Client: The target is an SprT-like domain-containing protein from Bacteroidota.

Target sequence: MMIEFENIRSVKFQDLICDVMEFGRKKLFPRHKHVYINIIAMRNKGVYGDCMYEDDRDFTIRFDTTLSQKEIVTTLLHELVHVKQYLYKEEMDYDLPYEKRPHEIEALVKEKQLTEAYYGQT

Starting nanobody: QVQLQESGGGLVQAGGSLRLSCAASGYTVSDYINGWYRQAPGKEREFVAAILPGGSTRYADSVKGRFTISRDNAKNTVYLQMNSLKPEDTAVYYCAAKGKYSGDPDYWGQGTQVTVSS

A model of the two together, with the target as the first chain:
């Protein structure tokens, strides 16, 4: 997995993000190693984060800089579930309210499981 | 089904205090972003305060330092403590809930009137 950063200057924070993203990749799509992700820190007062498909195996993940570190970790793991869903070509139903979409329900369930597993490493 | 029920509104003198309550059912308040919005006559509904699943809080600049959002997870209830009230705080106050990744609130209460007299 290759990661680029925008609006993230702290090397220590970049290292945390790389660790979280590799943890999530190994759990969610261990056989897809050639994925490119651009991670953008921004003020997003409406949502915690989002994931956009760019092209081929290229994605953009954005997150809100005003969240706590644990909330950012949770957000990154949530958006990685959407990367998995896209890589496996899972069908989405955009006619439902966002929170009721099956893909969003999966991401909400898995972010909790993955966050607990990540912080349970000691 | 999700329901939000506000209470605690009323008439208060400027400089006074009120505590609003929002009893939620059909979802767990600690899993959602719970917030308060207000709408004065002839104006757009505006954000007041929010409490995030992790317990972090957010406030509109106009209420920062005077209003405090909190929650009681055992009662599945969200609160808005309003201190140092001003006539410009007069509005219908709405409790709302949204998912962490939803752009707009998914659920709204019916509203409670707060009137601050000078």
């Amino acid at each position: 997995m290759m990661i680029e950063f925008e609006n993230i200057r702290s090397v220590k924070f970049q290292d945390l993000i790389c660790d979280v993203m590799e943890f999530g990749r190994k759990k969610l799509f261990p056989r897809h190693k050639h994925v490119y992700i651009n991670i953008i820190a921004m003020r997003n007062k409406g949502v915690y984060g989002d994931c956009m498909y760019e092209d081929d195996r290229d994605f953009t993940i954005r997150f809100d800089t005003t969240l706590s570190q644990k909330e950012i970790v949770t957000t990154l793991l949530h958006e990685l579930v959407h990367v998995k869903q896209y890589l496996y070509k899972e069908e989405m139903d955009y006619d439902l309210p966002y929170e009721k979409r099956p893909h969003e329900i999966e991401a909400l369930v898995k972010e909790k499981q993955l966050t607990e597993a990540y912080y349970g490493q000691t | 089904q999700v329901q939000l029920q506000e209470s605690g509104g009323g008439l208060v003198q400027a400089g006074g205090s009120l505590r609003l309550s929002c009893a939620a059912s059909g979802y767990t308040v600690s899993d959602y972003i719970n917030g308060w919005y207000r709408q004065a006559p002839g104006k757009e509904r505006e954000f007041v305060a929010a409490i995030l699943p992790g317990g972090s809080t957010r406030y509109a600049d106009s209420v920062k330092g005077r209003f405090t959002i909190s929650r009681d997870n055992a009662k599945n209830t969200v609160y808005l403590q309003m201190n140092s009230l001003k006539p410009e705080d007069t509005a219908v106050y709405y409790c709302a809930a949204k998912g962490k990744y939803s752009g707009d609130p998914d659920y709204w209460g019916q509203g409670t009137q707060v009137t601050v007299s000078s």

Consultant: All structures and binding effects here are computed predictions, with no experimental test behind them.

Client: What do the binder mutations P53->I in CDR2 and K98->A in CDR3 do in the first round?

Consultant: The pair scores below the starting design, which remains the running best. Originally, P53 grazes target Y48 and K98 hydrogen-bonds to the backbone of target G46. Alanine's side chain cannot make that bond, but the variant has no reliable pose, so the cause is uncertain.

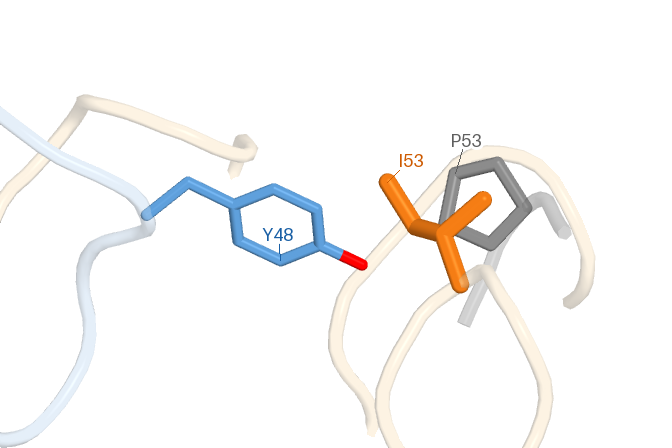
P53->I near target Y48, with the old side chain gray, the new one orange and target residues blue. In every panel, a dashed line is a polar contact in that particular model; the text counts only contacts that most of the models share.

Client: What about Y101->F and Y107->E, both in CDR3?

Consultant: Predicted affinity falls sharply. Binder Y101 sits against target Y48, H78, Y98 and L108 and hydrogen-bonds to E111, while binder Y107 bonds to target E99. The new contacts are unclear, but phenylalanine lacks the hydroxyl, and glutamate could repel E99.

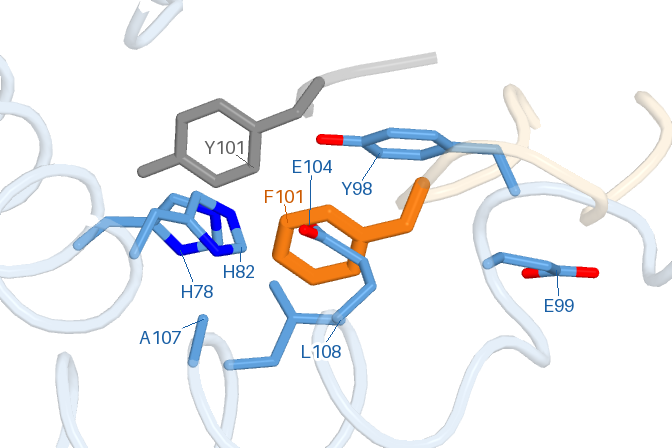
Y101->F overlaid on the earlier pose, near target H78, Y98 and L108.

Client: And Y32->L in CDR1 with K100->S in CDR3?

Consultant: They score far below the running best. Y32 hydrogen-bonds to target E99. K100 lies along target Y48, pairs backbones with it and forms a salt bridge with target E111. Leucine and serine would give up the E99 bond and the salt bridge, though no dependable pose shows which matters.

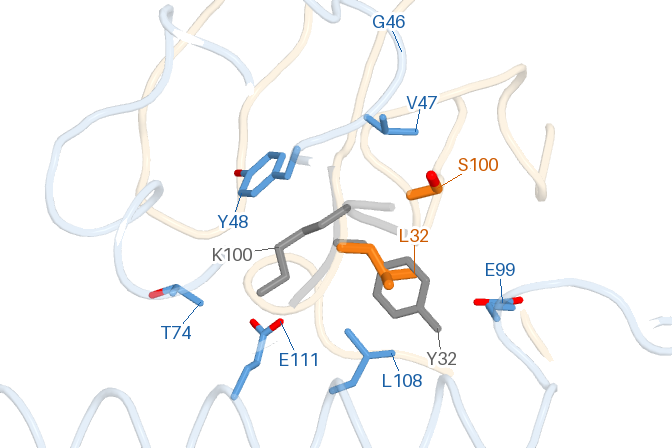
K100->S and Y32->L overlaid on the earlier pose, near target Y48, E99 and E111.

Client: How do S102->Y and G103->R fare in CDR3?

Consultant: They are predicted to impair binding severely. S102 brushes target G46, V47 and Y98, and G103 only skims V47. Two bulky replacements may crowd the loop, but the variant cannot be placed with confidence.

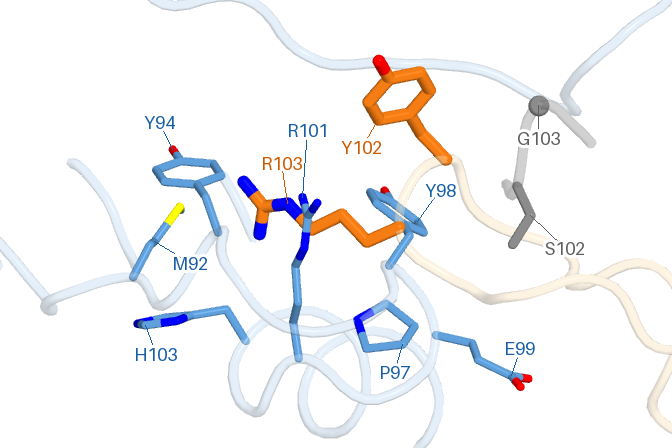
G103->R and S102->Y overlaid on the earlier pose, near target Y94, Y98 and R101.

Client: What happens with K98->R and D106->P, also in CDR3?

Consultant: Predicted affinity rises, and this becomes the running best. Arginine trades lysine's bond to target G46 for one to the backbone of K45, and rests against V47. D106 sits close to the similarly charged target E99, whereas proline makes no lasting contact, which plausibly relieves repulsion. Binder D104 also gains a salt bridge with target R101. Either mutation could be responsible.

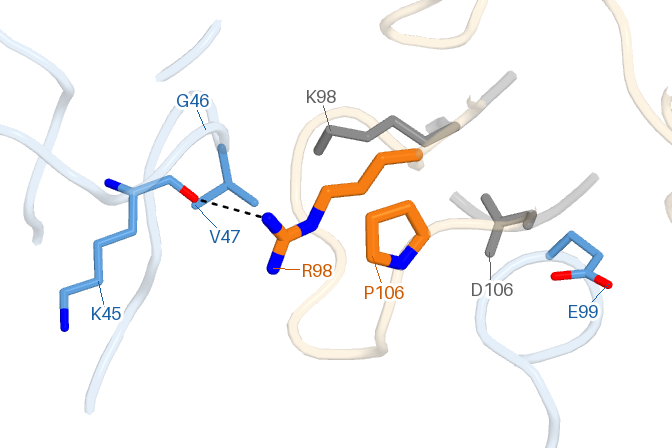
K98->R and D106->P with target K45, G46, V47 and E99.

Client: From there, what do P53->G and CDR3's D104->Y do?

Consultant: The variant is predicted to bind much more weakly, and its placement is uncertain. In the running best, P53 rests on target Y48 and D104 pairs with target R101. Tyrosine removes the charge for that pairing, and glycine may loosen CDR2.

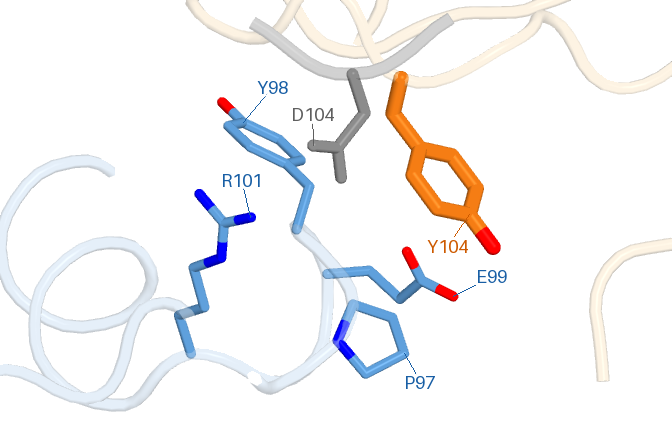
D104->Y with target P97, Y98, E99 and R101.

Client: And P53->H with Y107->L?

Consultant: This round scores far below the running best. Histidine replaces the proline against target Y48, and leucine cannot reproduce Y107's hydrogen bond to target E99. Without a trustworthy pose, their effects are hard to trace.

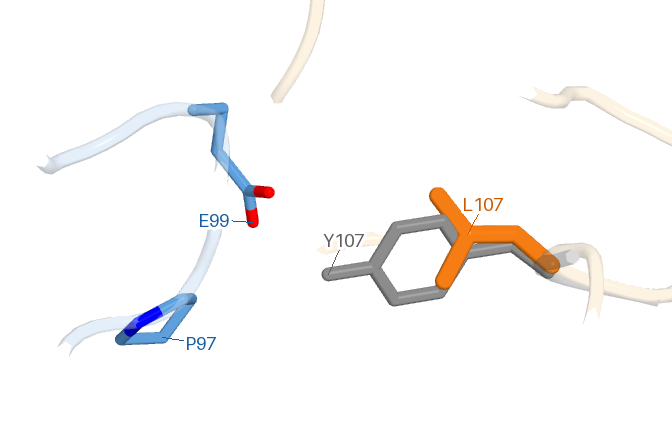
Y107->L overlaid on the earlier pose, near target P97 and E99.

Client: What about Y32->F with Y107->M?

Consultant: Together they are predicted to improve binding, and both carry forward. Binder Y32 by now leans on target Y98, and phenylalanine keeps that contact without a hydroxyl. Methionine loses the bond to target E99, and binder R98 loses its bond to target K45. These contacts don't explain the gain, but they suggest the E99 bond is dispensable here.

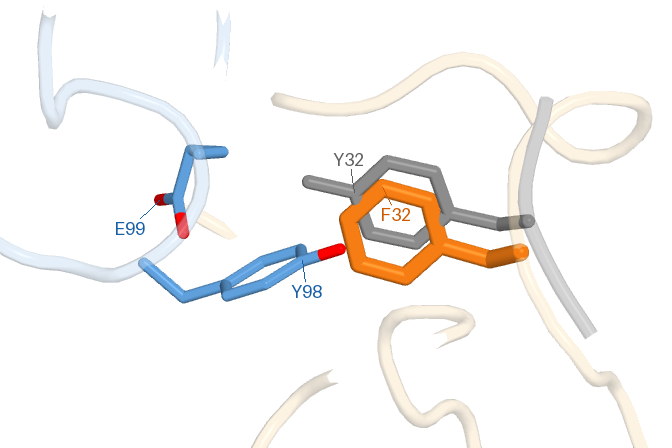
Y32->F with target Y98 and E99.

Client: How does D31->Q in CDR1 do alongside P53->Y?

Consultant: Predicted affinity falls steeply, and no clear pose emerges. D31 has no persistent target contact, while P53 lies against target Y48. A large ring may fit poorly there, although D31 could matter indirectly.

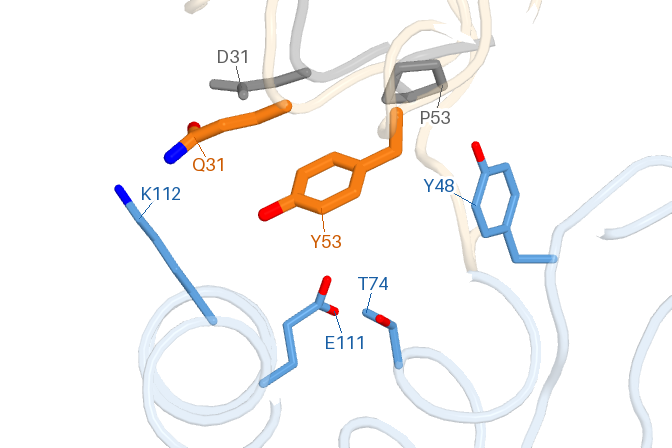
P53->Y and D31->Q with target Y48, T74, E111 and K112.

Client: What do G99->Y and S102->G do in CDR3?

Consultant: They are predicted to be very harmful. Binder G99 lightly contacts target V47 and Y98, and S102 now sits against that same Y98. The variant's arrangement is unresolved, but tyrosine may crowd the loop while glycine removes a small contact surface.

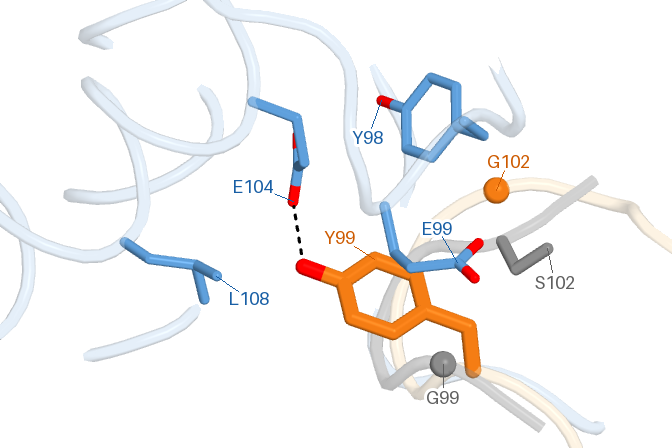
G99->Y and S102->G with target Y98, E99, E104 and L108.

Client: And L52->A in CDR2 with Y101->P?

Consultant: That pair scores far below the running best, with no credible pose. L52 only grazes target Y48 and L67. Binder Y101, however, nestles among target Y48, G49, T75, H78 and L108, hydrogen-bonding to E111 and, through its backbone, to Y98. Proline removes both the aromatic ring and the backbone NH, making it the likelier cause.

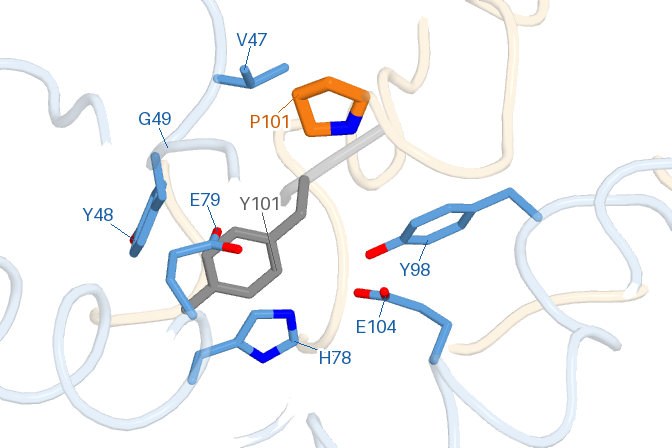
Y101->P overlaid on the earlier pose, near target Y48, G49, H78 and Y98.

Client: What comes of P53->W with G99->A?

Consultant: Binding is predicted to be much weaker. Tryptophan adds bulk where proline meets target Y48. Even alanine's methyl might disturb the loop beside target V47 and Y98, since glycine allows backbone angles that other residues resist. There is no firm pose to check either idea against.

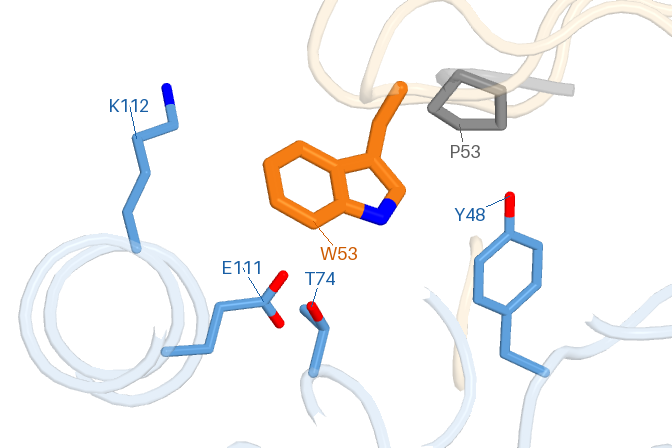
P53->W with target Y48, T74, E111 and K112.

Client: How about R58->Y in CDR2 with G99->S?

Consultant: Predicted affinity falls a long way. R58 hydrogen-bonds to the backbone of target T66, which tyrosine may not reach, and serine adds a side chain near target Y98. Where this variant would sit is unclear.

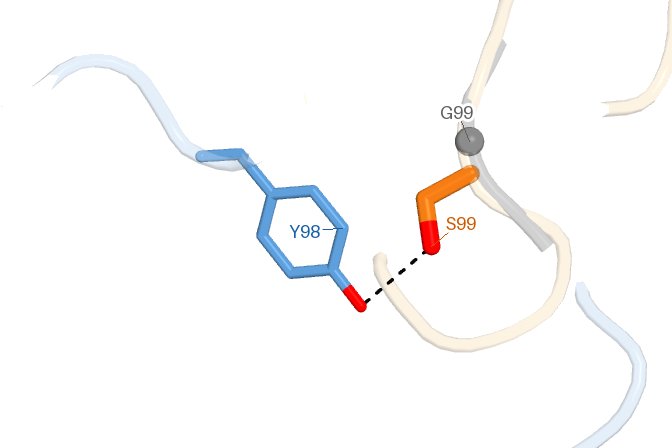
G99->S with target Y98.

Client: And F32->K with G99->N?

Consultant: These are predicted to impair binding greatly. Lysine replaces the ring against target Y98 with a flexible, charged chain, and asparagine fills out the glycine position near the same residue. Either could upset that patch, though the new contacts cannot be assigned.

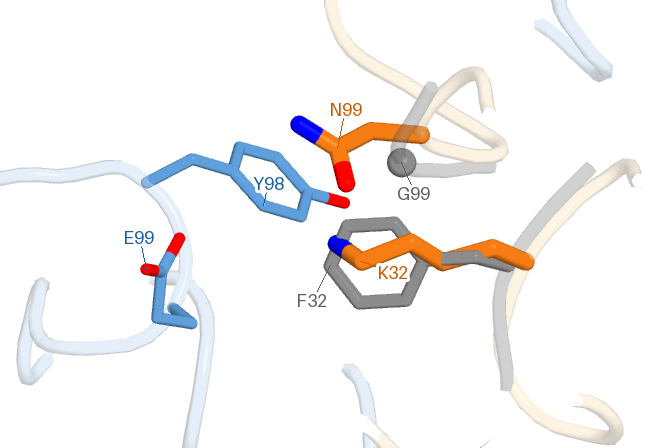
G99->N and F32->K with target Y98 and E99.

Client: What do G103->L and M107->Y do?

Consultant: The variant is predicted to bind more tightly and becomes the running best. Neither old residue contacts the target consistently. Leucine now just reaches target D50, and the restored tyrosine regains its hydrogen bond to target E99. That bond may help, but leucine's share cannot be separated out.

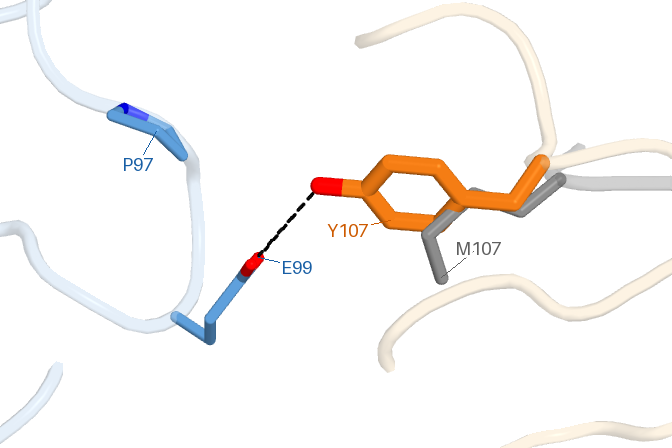
M107->Y with target P97 and E99.

Client: On that design, what about G99->L and Y107->E?

Consultant: They score far below it and yield no convincing pose. Leucine may be too large where glycine skims target V47 and Y98. Glutamate also swaps the hydrogen-bond partner of target E99 for a like charge.

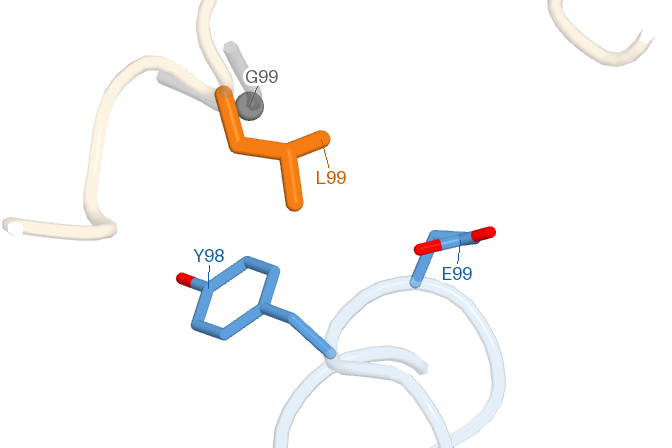
G99->L with target Y98 and E99.

Client: How does I33->V in CDR1 fare with Y107->W?

Consultant: The combination is predicted to be very harmful. I33 presses against target Y48, which the shorter valine scarcely reaches. Tryptophan lies against target E99 without tyrosine's hydrogen bond. Binder D104 gains a bond to the backbone of target Y98, apparently too little to compensate. Even conservative swaps can be costly together.

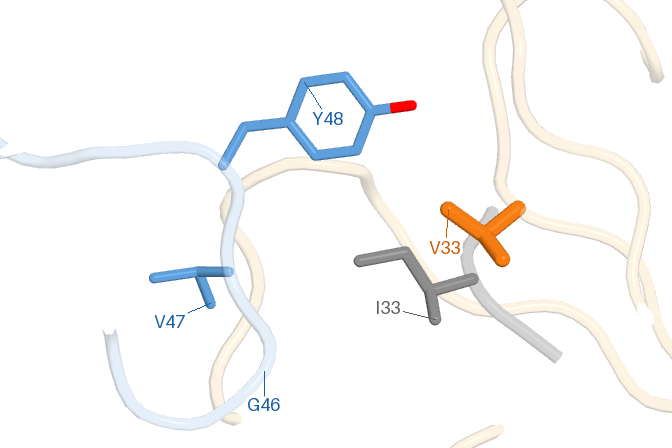
I33->V with target G46, V47 and Y48.

Client: And S102->Y with Y107->R?

Consultant: Predicted affinity falls heavily. S102 fits against target Y98, and Y107 bonds to target E99. Arginine could in principle pair with E99, but tyrosine at 102 may crowd the loop. With the pose in doubt, this says little about arginine alone.

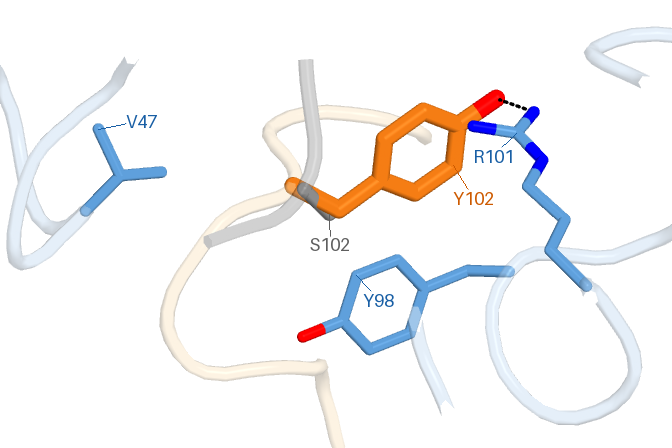
S102->Y with target V47, Y98 and R101.

Client: Which design comes out best overall?

Consultant: The one from the G103->L and M107->Y round, which scores far above the start. It carries Y32->F, K98->R, G103->L and D106->P, with position 107 back to tyrosine. Confidence in its modelled interface is moderate.

Final sequence: QVQLQESGGGLVQAGGSLRLSCAASGYTVSDFINGWYRQAPGKEREFVAAILPGGSTRYADSVKGRFTISRDNAKNTVYLQMNSLKPEDTAVYYCAARGKYSLDPPYWGQGTQVTVSS

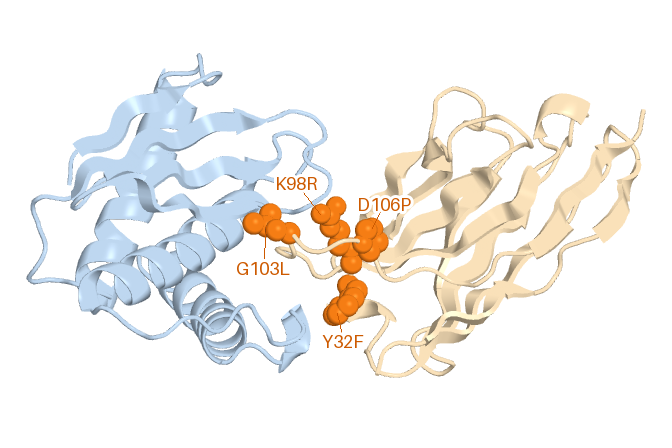
The final complex, with the target pale blue, the binder pale orange and side chains that differ from the start as orange spheres.

Client: So what does this target want from a binder?

Consultant: The predictions favor an interface led by CDR3. Tyrosine at binder 101 fills the site around target H78 and L108 and bonds to E111, while lysine at binder 100 engages target Y48 and E111. Around these, binder I33 and P53 offer nonpolar surfaces to target Y48, R58 bonds to target T66, small S102 meets target Y98, and acidic D104 pairs with target R101.

They also favor binder R98 with uncharged P106, an aromatic ring at 32, and L103 with Y107, though methionine at 107 appears in one improved design. They disfavor acidic side chains facing target E99, replacing binder P53, G99 or Y101, enlarging S102, and shortening I33 alongside tryptophan at 107. Since every mutation comes paired with another, each single-position preference remains an inference.